# Reshaping a nanobody against Hfq

The nanobody studied here covers a stretch of β-strands and adjoining loops on the RNA-binding protein Hfq, reaching helical residues at either edge.

Target sequence: MAKGQSLQDPFLNALRRERIPVSIYLVNGIKLQGQIESFDQFVILLKNTVNQMVYKHAISTVVPARPVSHHSGDRPASDRPAEKSEE

Starting nanobody: QVQLVESGGGLVQAGGSLRLSCTASGRPFSPDETAWFRQAPGKERDRVSAIDLNDGDTWYHDSVKGRFTISRDNAKNTVYLQMNSLKPEDTAVYYCAALLEIDLGGYIFRFYWGQGTQVTVSS

Predicted complex (target, then binder):
């Protein structure tokens, strides 16, 4: 069960733990920005000027503003639709 | 201004019960969902349960299924969390959150936090 499932949960946890700013792209083309405050199996809470909750099933990709630290082994199994980090 | 006020927290022995209330004010305020979150010392704020205020659909985190029940009284702008068979690991500050849909597709919600109520379960 591989890399995709595992990477989403540890990936999100690393982003939250390290307070890395993210861009979240939705399947309908909307872009959200902020820091991950919390997440679970179904939702992500995004801390920004208005504070937004977004359903994971609506997310196309999560793009960090900077690389996740070398502790990516903290990720449990996860689904990852796409990671579009340019760095 | 939207304000959420939680009540009903306290100290209880393991196996006991508590009922939390979350009352919304700041009209006109008509959230689409209310959720309960909790934050234990040294941990992140995690979602525990949620209720859709339009159709009554509910969600529970696996760690509380069968023990916690979320319910609503829309006439009073109040959501309840009945917590039964409490365990020491349920000890946390419990926060309600009001969720207001802000997009046409129902993908994005603005959320508002309450102030929190402490629940302590002693063994």
């Amino acid at each position: 069960m591989a890399k995709g499932q595992s990477l989403q949960d540890p990936f999100l946890n690393a982003l939250r733990r390290e307070r890395i700013p993210v861009s979240i792209y939705l399947v309908n083309g909307i872009k959200l920005q902020g820091q991950i405050e919390s997440f679970d199996q179904f939702v992500i809470l995004l801390k920004n000027t208005v504070n937004q909750m977004v359903y994971k099933h609506a997310i196309s990709t999560v793009v960090p503003a900077r690389p996740v630290s070398h502790h990516s082994g903290d990720r449990p199994a996860s689904d990852r639709p796409a990671e579009k980090s340019e760095e | 201004q939207v304000q959420l006020v939680e009540s009903g927290g306290g100290l209880v022995q393991a196996g006991g019960s508590l009922r939390l209330s979350c009352t919304a004010s700041g009209r006109p305020f008509s959230p689409d969902e209310t959720a309960w979150f909790r934050q234990a010392p040294g941990k992140e704020r995690d979602r525990v349960s949620a209720i859709d205020l339009n159709d009554g659909d509910t969600w529970y985190h696996d760690s509380v299924k069968g023990r916690f029940t979320i319910s609503r009284d829309n006439a009073k702008n109040t959501v309840y969390l009945q917590m039964n068979s409490l365990k020491p690991e349920d000890t946390a500050v419990y926060y309600c959150a009001a969720l207001l849909e802000i997009d046409l597709g129902g993908y994005i919600f603005r959320f508002y936090w309450g102030q929190g109520t402490q629940v302590t379960v002693s063994s």

No experimental data underlie these structures or binding outcomes; all are computed predictions. Numbering is sequential along each chain, not by an antibody scheme.

The binder's CDR3 pairs its backbone with the target strand around M53 and Y55, while its framework meets target R16, D40 and L45. Each mutant is made from, and compared with, the best design so far.

## D57G

Binder D57, in CDR2, has no steady contact with Hfq. Would you expect D57G to destabilise the complex?

No, predicted stability stays about the same. Glycine makes no lasting contact either, so the acid was probably contributing little.

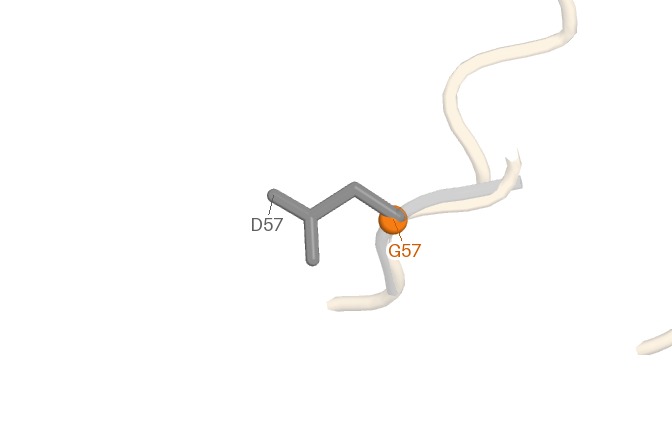
D57G, with no target residue near enough to draw; close-ups show old side chains in gray, new ones in orange and target residues in blue. In every panel, a dashed line is a polar contact in that particular model; the description keeps to bonds found in a majority of the models.

## E33Q/L99R

Binder E33, in CDR1, grazes target Y55, and CDR3's L99 rests against target M53. Can E33Q/L99R be regarded as beneficial for engaging Hfq?

No, it is predicted to be highly detrimental. No reliable binding arrangement emerges. A charged arginine may suit the methionine's nonpolar surface poorly, though E33Q could contribute.

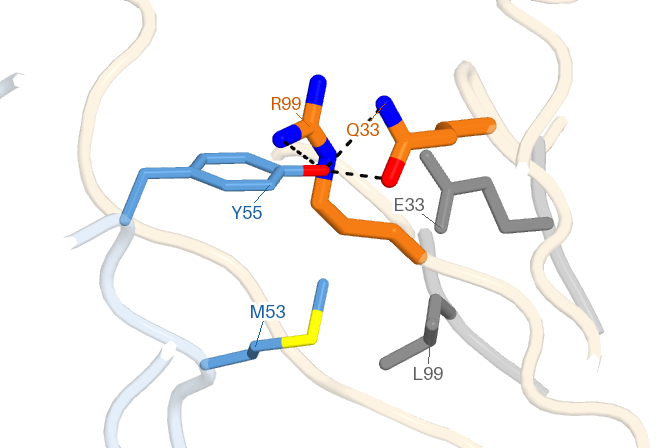
E33Q/L99R with target M53 and Y55.

## L99I/I108P

Binder L99 touches target M53, while CDR3's I108 nestles among target L26, I30, L32 and Q52. How does L99I/I108P affect the favourability of binding?

Predicted favourability drops steeply, and the binder cannot be placed confidently. Proline may distort the paired strand, and isoleucine's branching may fit differently; neither is tested alone.

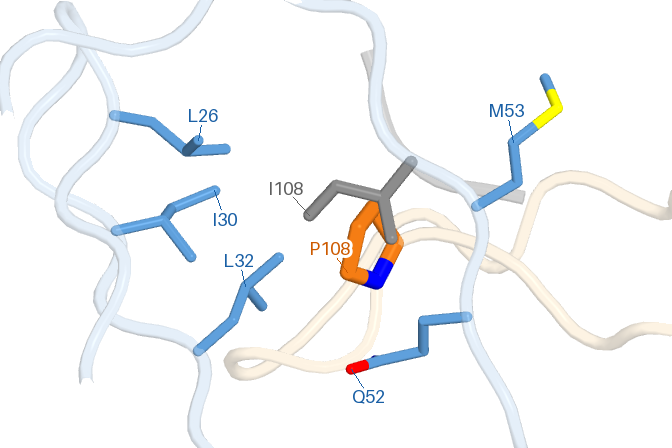
I108P with target L26, I30, L32, Q52 and M53.

## D103E/Y107L

In CDR3, D103 brushes target N28. Binder Y107 lies against target H57 and A58 and shares a backbone hydrogen bond with target Y55. Would you expect D103E/Y107L to weaken the complex?

No, modelled stability hardly moves. E103 reaches target I30, and L107 keeps the tyrosine's contacts, suggesting that an aromatic ring is optional there.

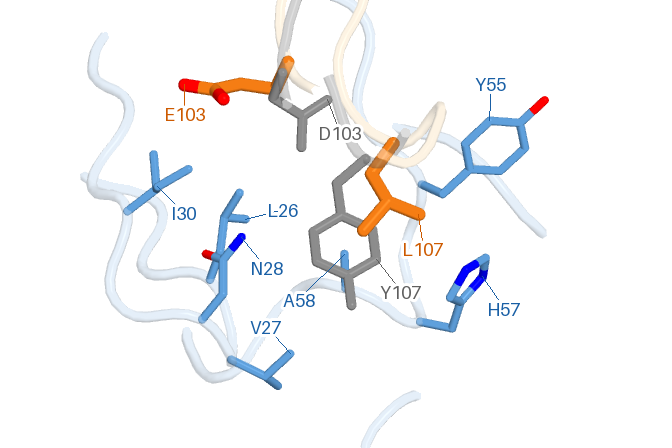
D103E/Y107L with target L26, V27, N28, I30, Y55, H57 and A58.

## G105E/Y107F

CDR3's G105 has no steady partner, while Y107 still meets target Y55, H57 and A58. Is G105E/Y107F beneficial for engagement?

Yes, predicted binding improves, and this becomes the best design so far. E105 hydrogen-bonds to target N28. F107 keeps the backbone bond and the A58 contact, trading H57 for N28. The new carboxylate–amide pairing is a plausible cause, but the changes share the credit.

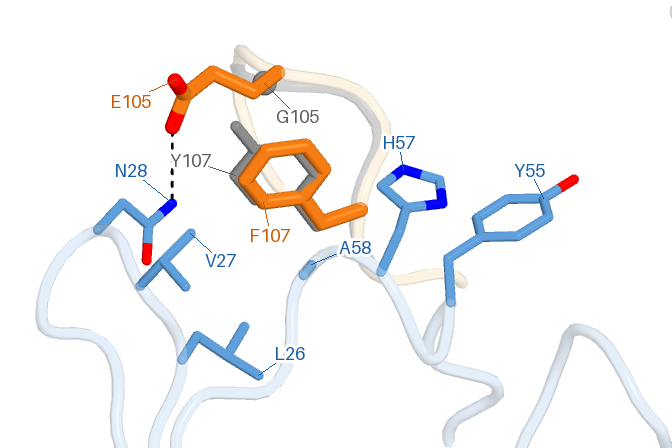
G105E/Y107F with target L26, V27, N28, Y55, H57 and A58.

## D103Q/R110K

Binder D103 skims target N28 and I30. CDR3's R110 leans on target V50 and hydrogen-bonds to its backbone. What does D103Q/R110K do to the favourability of binding?

The prediction is far less favourable, with no dependable pose. Lysine keeps the charge but may fail to replace arginine's broad, flat tip; D103Q could also matter.

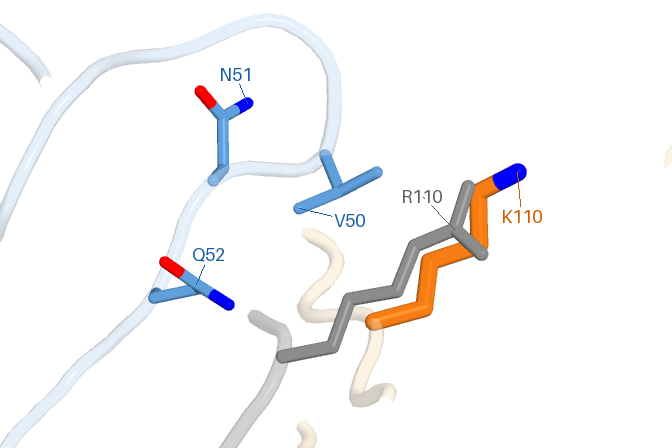
R110K with target V50, N51 and Q52.

## I108L/F111I

Binder I108 touches target L26, I30, L32 and Q52. CDR3's F111 covers target L45, N51, Q52 and M53, with a backbone bond to N51. Would you expect I108L/F111I to destabilise the complex?

No, the complex is likely stabilised, and both changes are carried forward. L108 meets target L32, Q52 and V54. I111 keeps the backbone bond and, in this model, all its neighbours except L45. The pair may fit the strand better, though the contacts alone do not show why.

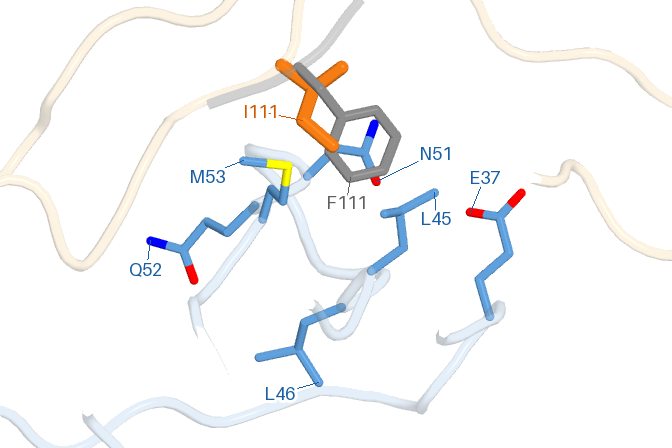
F111I with target E37, L45, L46, N51, Q52 and M53.

## L100E

Binder L100 lies in CDR3 without steadily touching Hfq. Can L100E be considered helpful?

No, it is predicted to be inconsequential. The glutamate also finds no partner, which probably explains why the charge is tolerated.

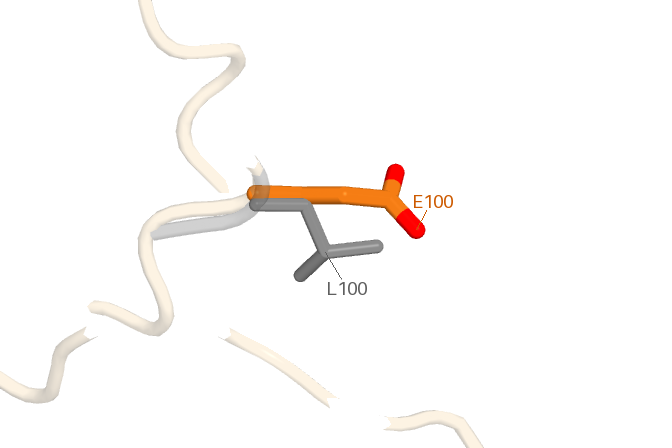
L100E, with no target residue near enough to draw.

## I102E

CDR3's I102 sits against target Q52. How is the thermodynamic favourability of binding affected by I102E?

It goes up in the prediction, making this the best design so far. E102 hydrogen-bonds to Q52, and binder F107 gains contact with target V27. Glutamine's amide can donate a hydrogen bond that isoleucine cannot accept, a likely reason for the gain.

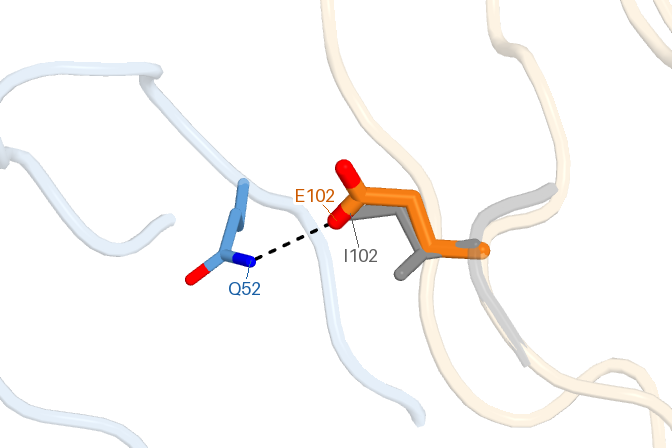
I102E with target Q52.

## D52R

Binder D52, in CDR2, makes no lasting contact with Hfq. Should D52R destabilise the complex?

No, stability likely stays the same. Arginine gains no steady partner, so the charge reversal presumably goes unfelt at the interface.

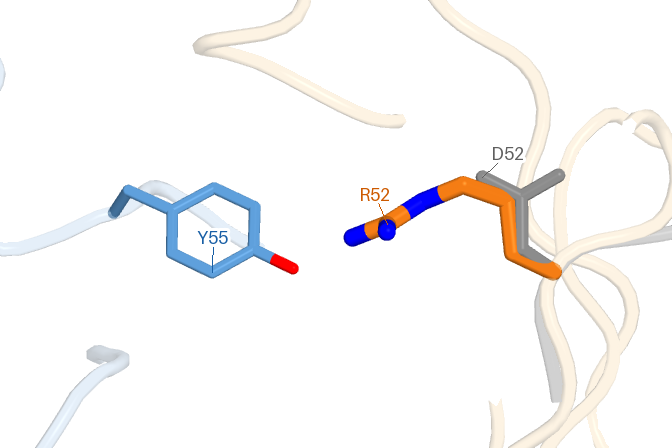
D52R with target Y55.

## T34M/D52R

Neither CDR1's T34 nor CDR2's D52 steadily touches the target. Does T34M/D52R benefit engagement?

No, the computed binding is much the same. Both longer side chains remain without regular contacts, so added reach apparently buys nothing.

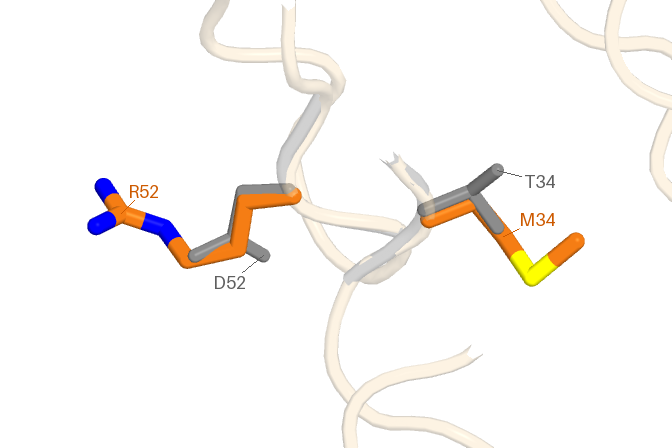
T34M/D52R, with no target residue near enough to draw.

## F109W/R110I

CDR3's F109 lies over target M53 and Y55 and bonds to M53 backbone to backbone. Binder R110 rests on target V50. How does F109W/R110I affect favourability?

Predicted favourability falls sharply. W109 retains the phenylalanine's contacts, whereas I110 only grazes target V50 and N51. Lost packing at 110 is a likely cause, although tryptophan's bulk may also cost something.

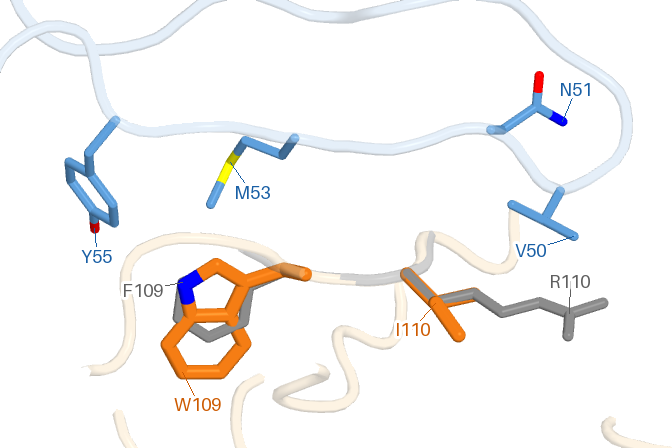
F109W/R110I with target V50, N51, M53 and Y55.

## E105R/G106K

Binder E105 hydrogen-bonds to target N28, and neighbouring G106 just brushes target Y55. Would you expect E105R/G106K to destabilise the complex?

Yes, it is likely destabilised. R105 has no steady contact, K106 still only brushes Y55, and binder F107 loses target V27 and N28. Removing the acid or the flexible glycine may loosen this turn.

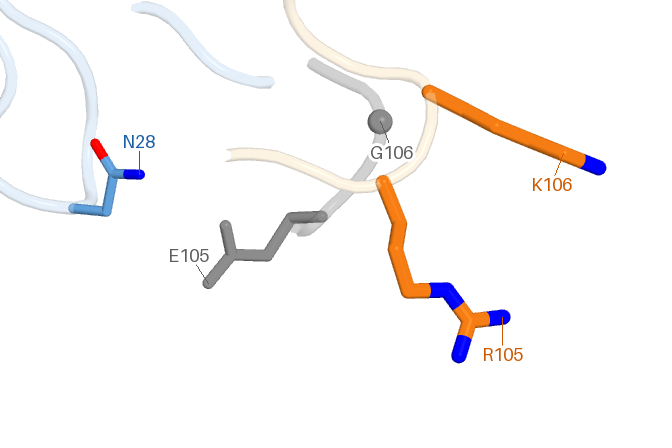
E105R/G106K with target N28.

## D103P/F109L

Binder D103 now hydrogen-bonds to target N28, while F109 spans target M53 and Y55. Can D103P/F109L be regarded as beneficial?

No, the predicted effect is severely detrimental, leaving no trustworthy pose. Proline may constrain the loop, and leucine may cover less surface than the ring; their effects cannot be separated.

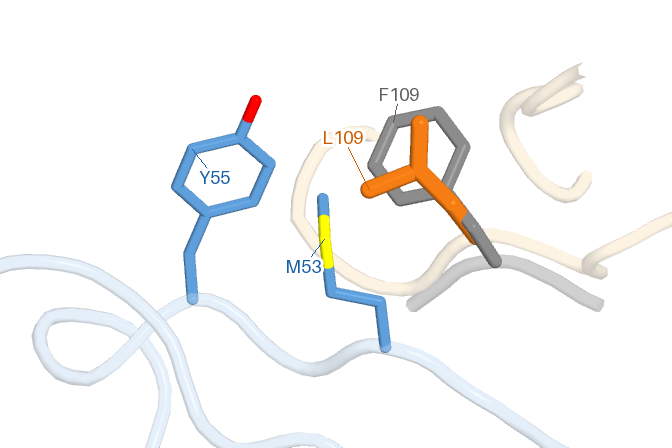
F109L with target M53 and Y55.

## E33D/D103L

Binder E33 lightly touches target Y55, and D103 bonds to target N28. What happens to favourability with E33D/D103L?

It is essentially unaffected in the model. D33 loses its light contact, and L103 packs against target I30. Binder F107 gives up target V27 but gains L26 and Y55. New packing may offset the lost hydrogen bond.

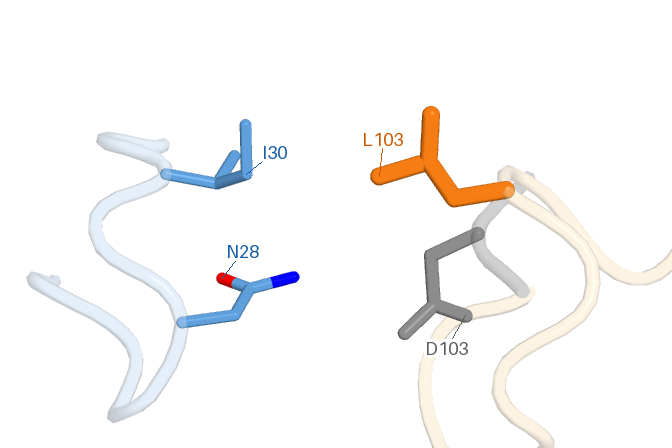
D103L with target N28 and I30.

## E102I/F107E

Binder E102 hydrogen-bonds to target Q52. Binder F107 touches target V27, N28 and A58 and pairs with Y55's backbone. Is E102I/F107E likely to destabilise the complex?

Yes, predicted stability is far lower. The binder adopts a different pose, with I102 grazing target I30 and E107 meeting target Q33, N48 and T49. Since earlier designs held their pose with I102, the charge at 107 is the likelier cause of the shift.

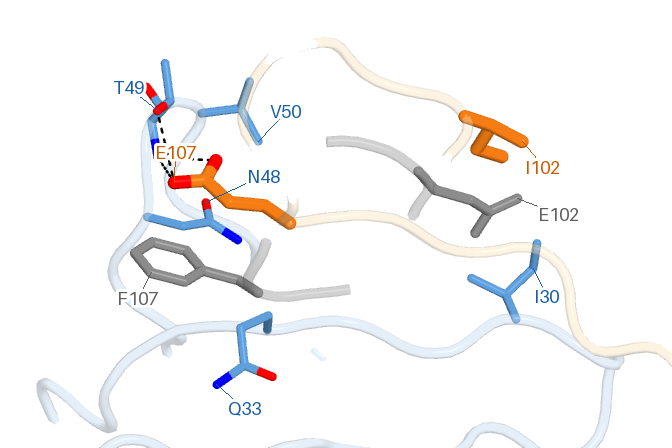
E102I/F107E with target I30, Q33, N48, T49 and V50.

## R110N/I111Y

Binder R110 lies against target V50. Binder I111 currently touches target L45, N51, Q52 and M53, with its backbone bond to N51. Is R110N/I111Y beneficial for engagement?

No, it is predicted to be very harmful, and no convincing pose is found. Asparagine may be too short, or tyrosine's hydroxyl may be awkward where phenylalanine once fitted.

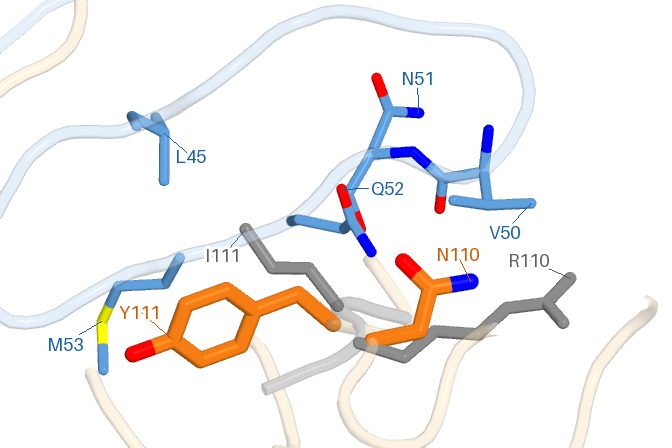
R110N/I111Y with target L45, V50, N51, Q52 and M53.

## What Hfq wants from a binder

The best design overall carries I102E/G105E/Y107F/I108L/F111I. Its modelled interface is confident, and its predicted binding is far better than the starting nanobody's.

Final nanobody: QVQLVESGGGLVQAGGSLRLSCTASGRPFSPDETAWFRQAPGKERDRVSAIDLNDGDTWYHDSVKGRFTISRDNAKNTVYLQMNSLKPEDTAVYYCAALLEEDLEGFLFRIYWGQGTQVTVSS

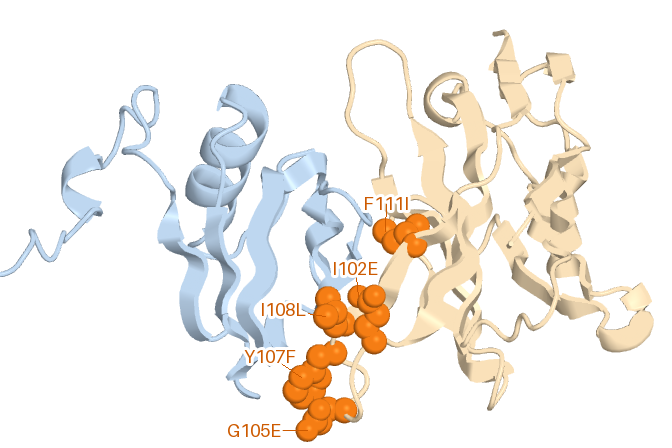
The final complex, with Hfq in pale blue, the binder in pale orange and changed side chains as orange spheres.

The predictions favour a CDR3 whose backbone at 107, 109 and 111 pairs with target Y55, M53 and N51. Its side chains should be mostly nonpolar: phenylalanine or leucine at 107, leucine at 108 against target L32 and V54, phenylalanine at 109, and isoleucine at 111, with L99 also covering target M53. Binder R110 appears worth keeping against target V50, since every mutant replacing it is predicted to bind far worse, though each carries a second change.

Beside this core, the predictions favour glutamates at 102 and 105 that hydrogen-bond to the amides of target Q52 and N28. Binder position 103 accepts an acid or leucine, while changes at 34, 52, 57 and 100 make little difference.

Outside CDR3, binder E44, R45 and R47 form salt bridges with target R16, E37 and D40, respectively. Binder F37 and W113 cover target L45, and binder W59 meets target F42. None of these positions is varied here.

With the caution that paired changes blur the blame, the predictions argue against proline at 103 or 108, charge at 99 or 107, positive residues at 105 and 106, and resizing the ring at 109.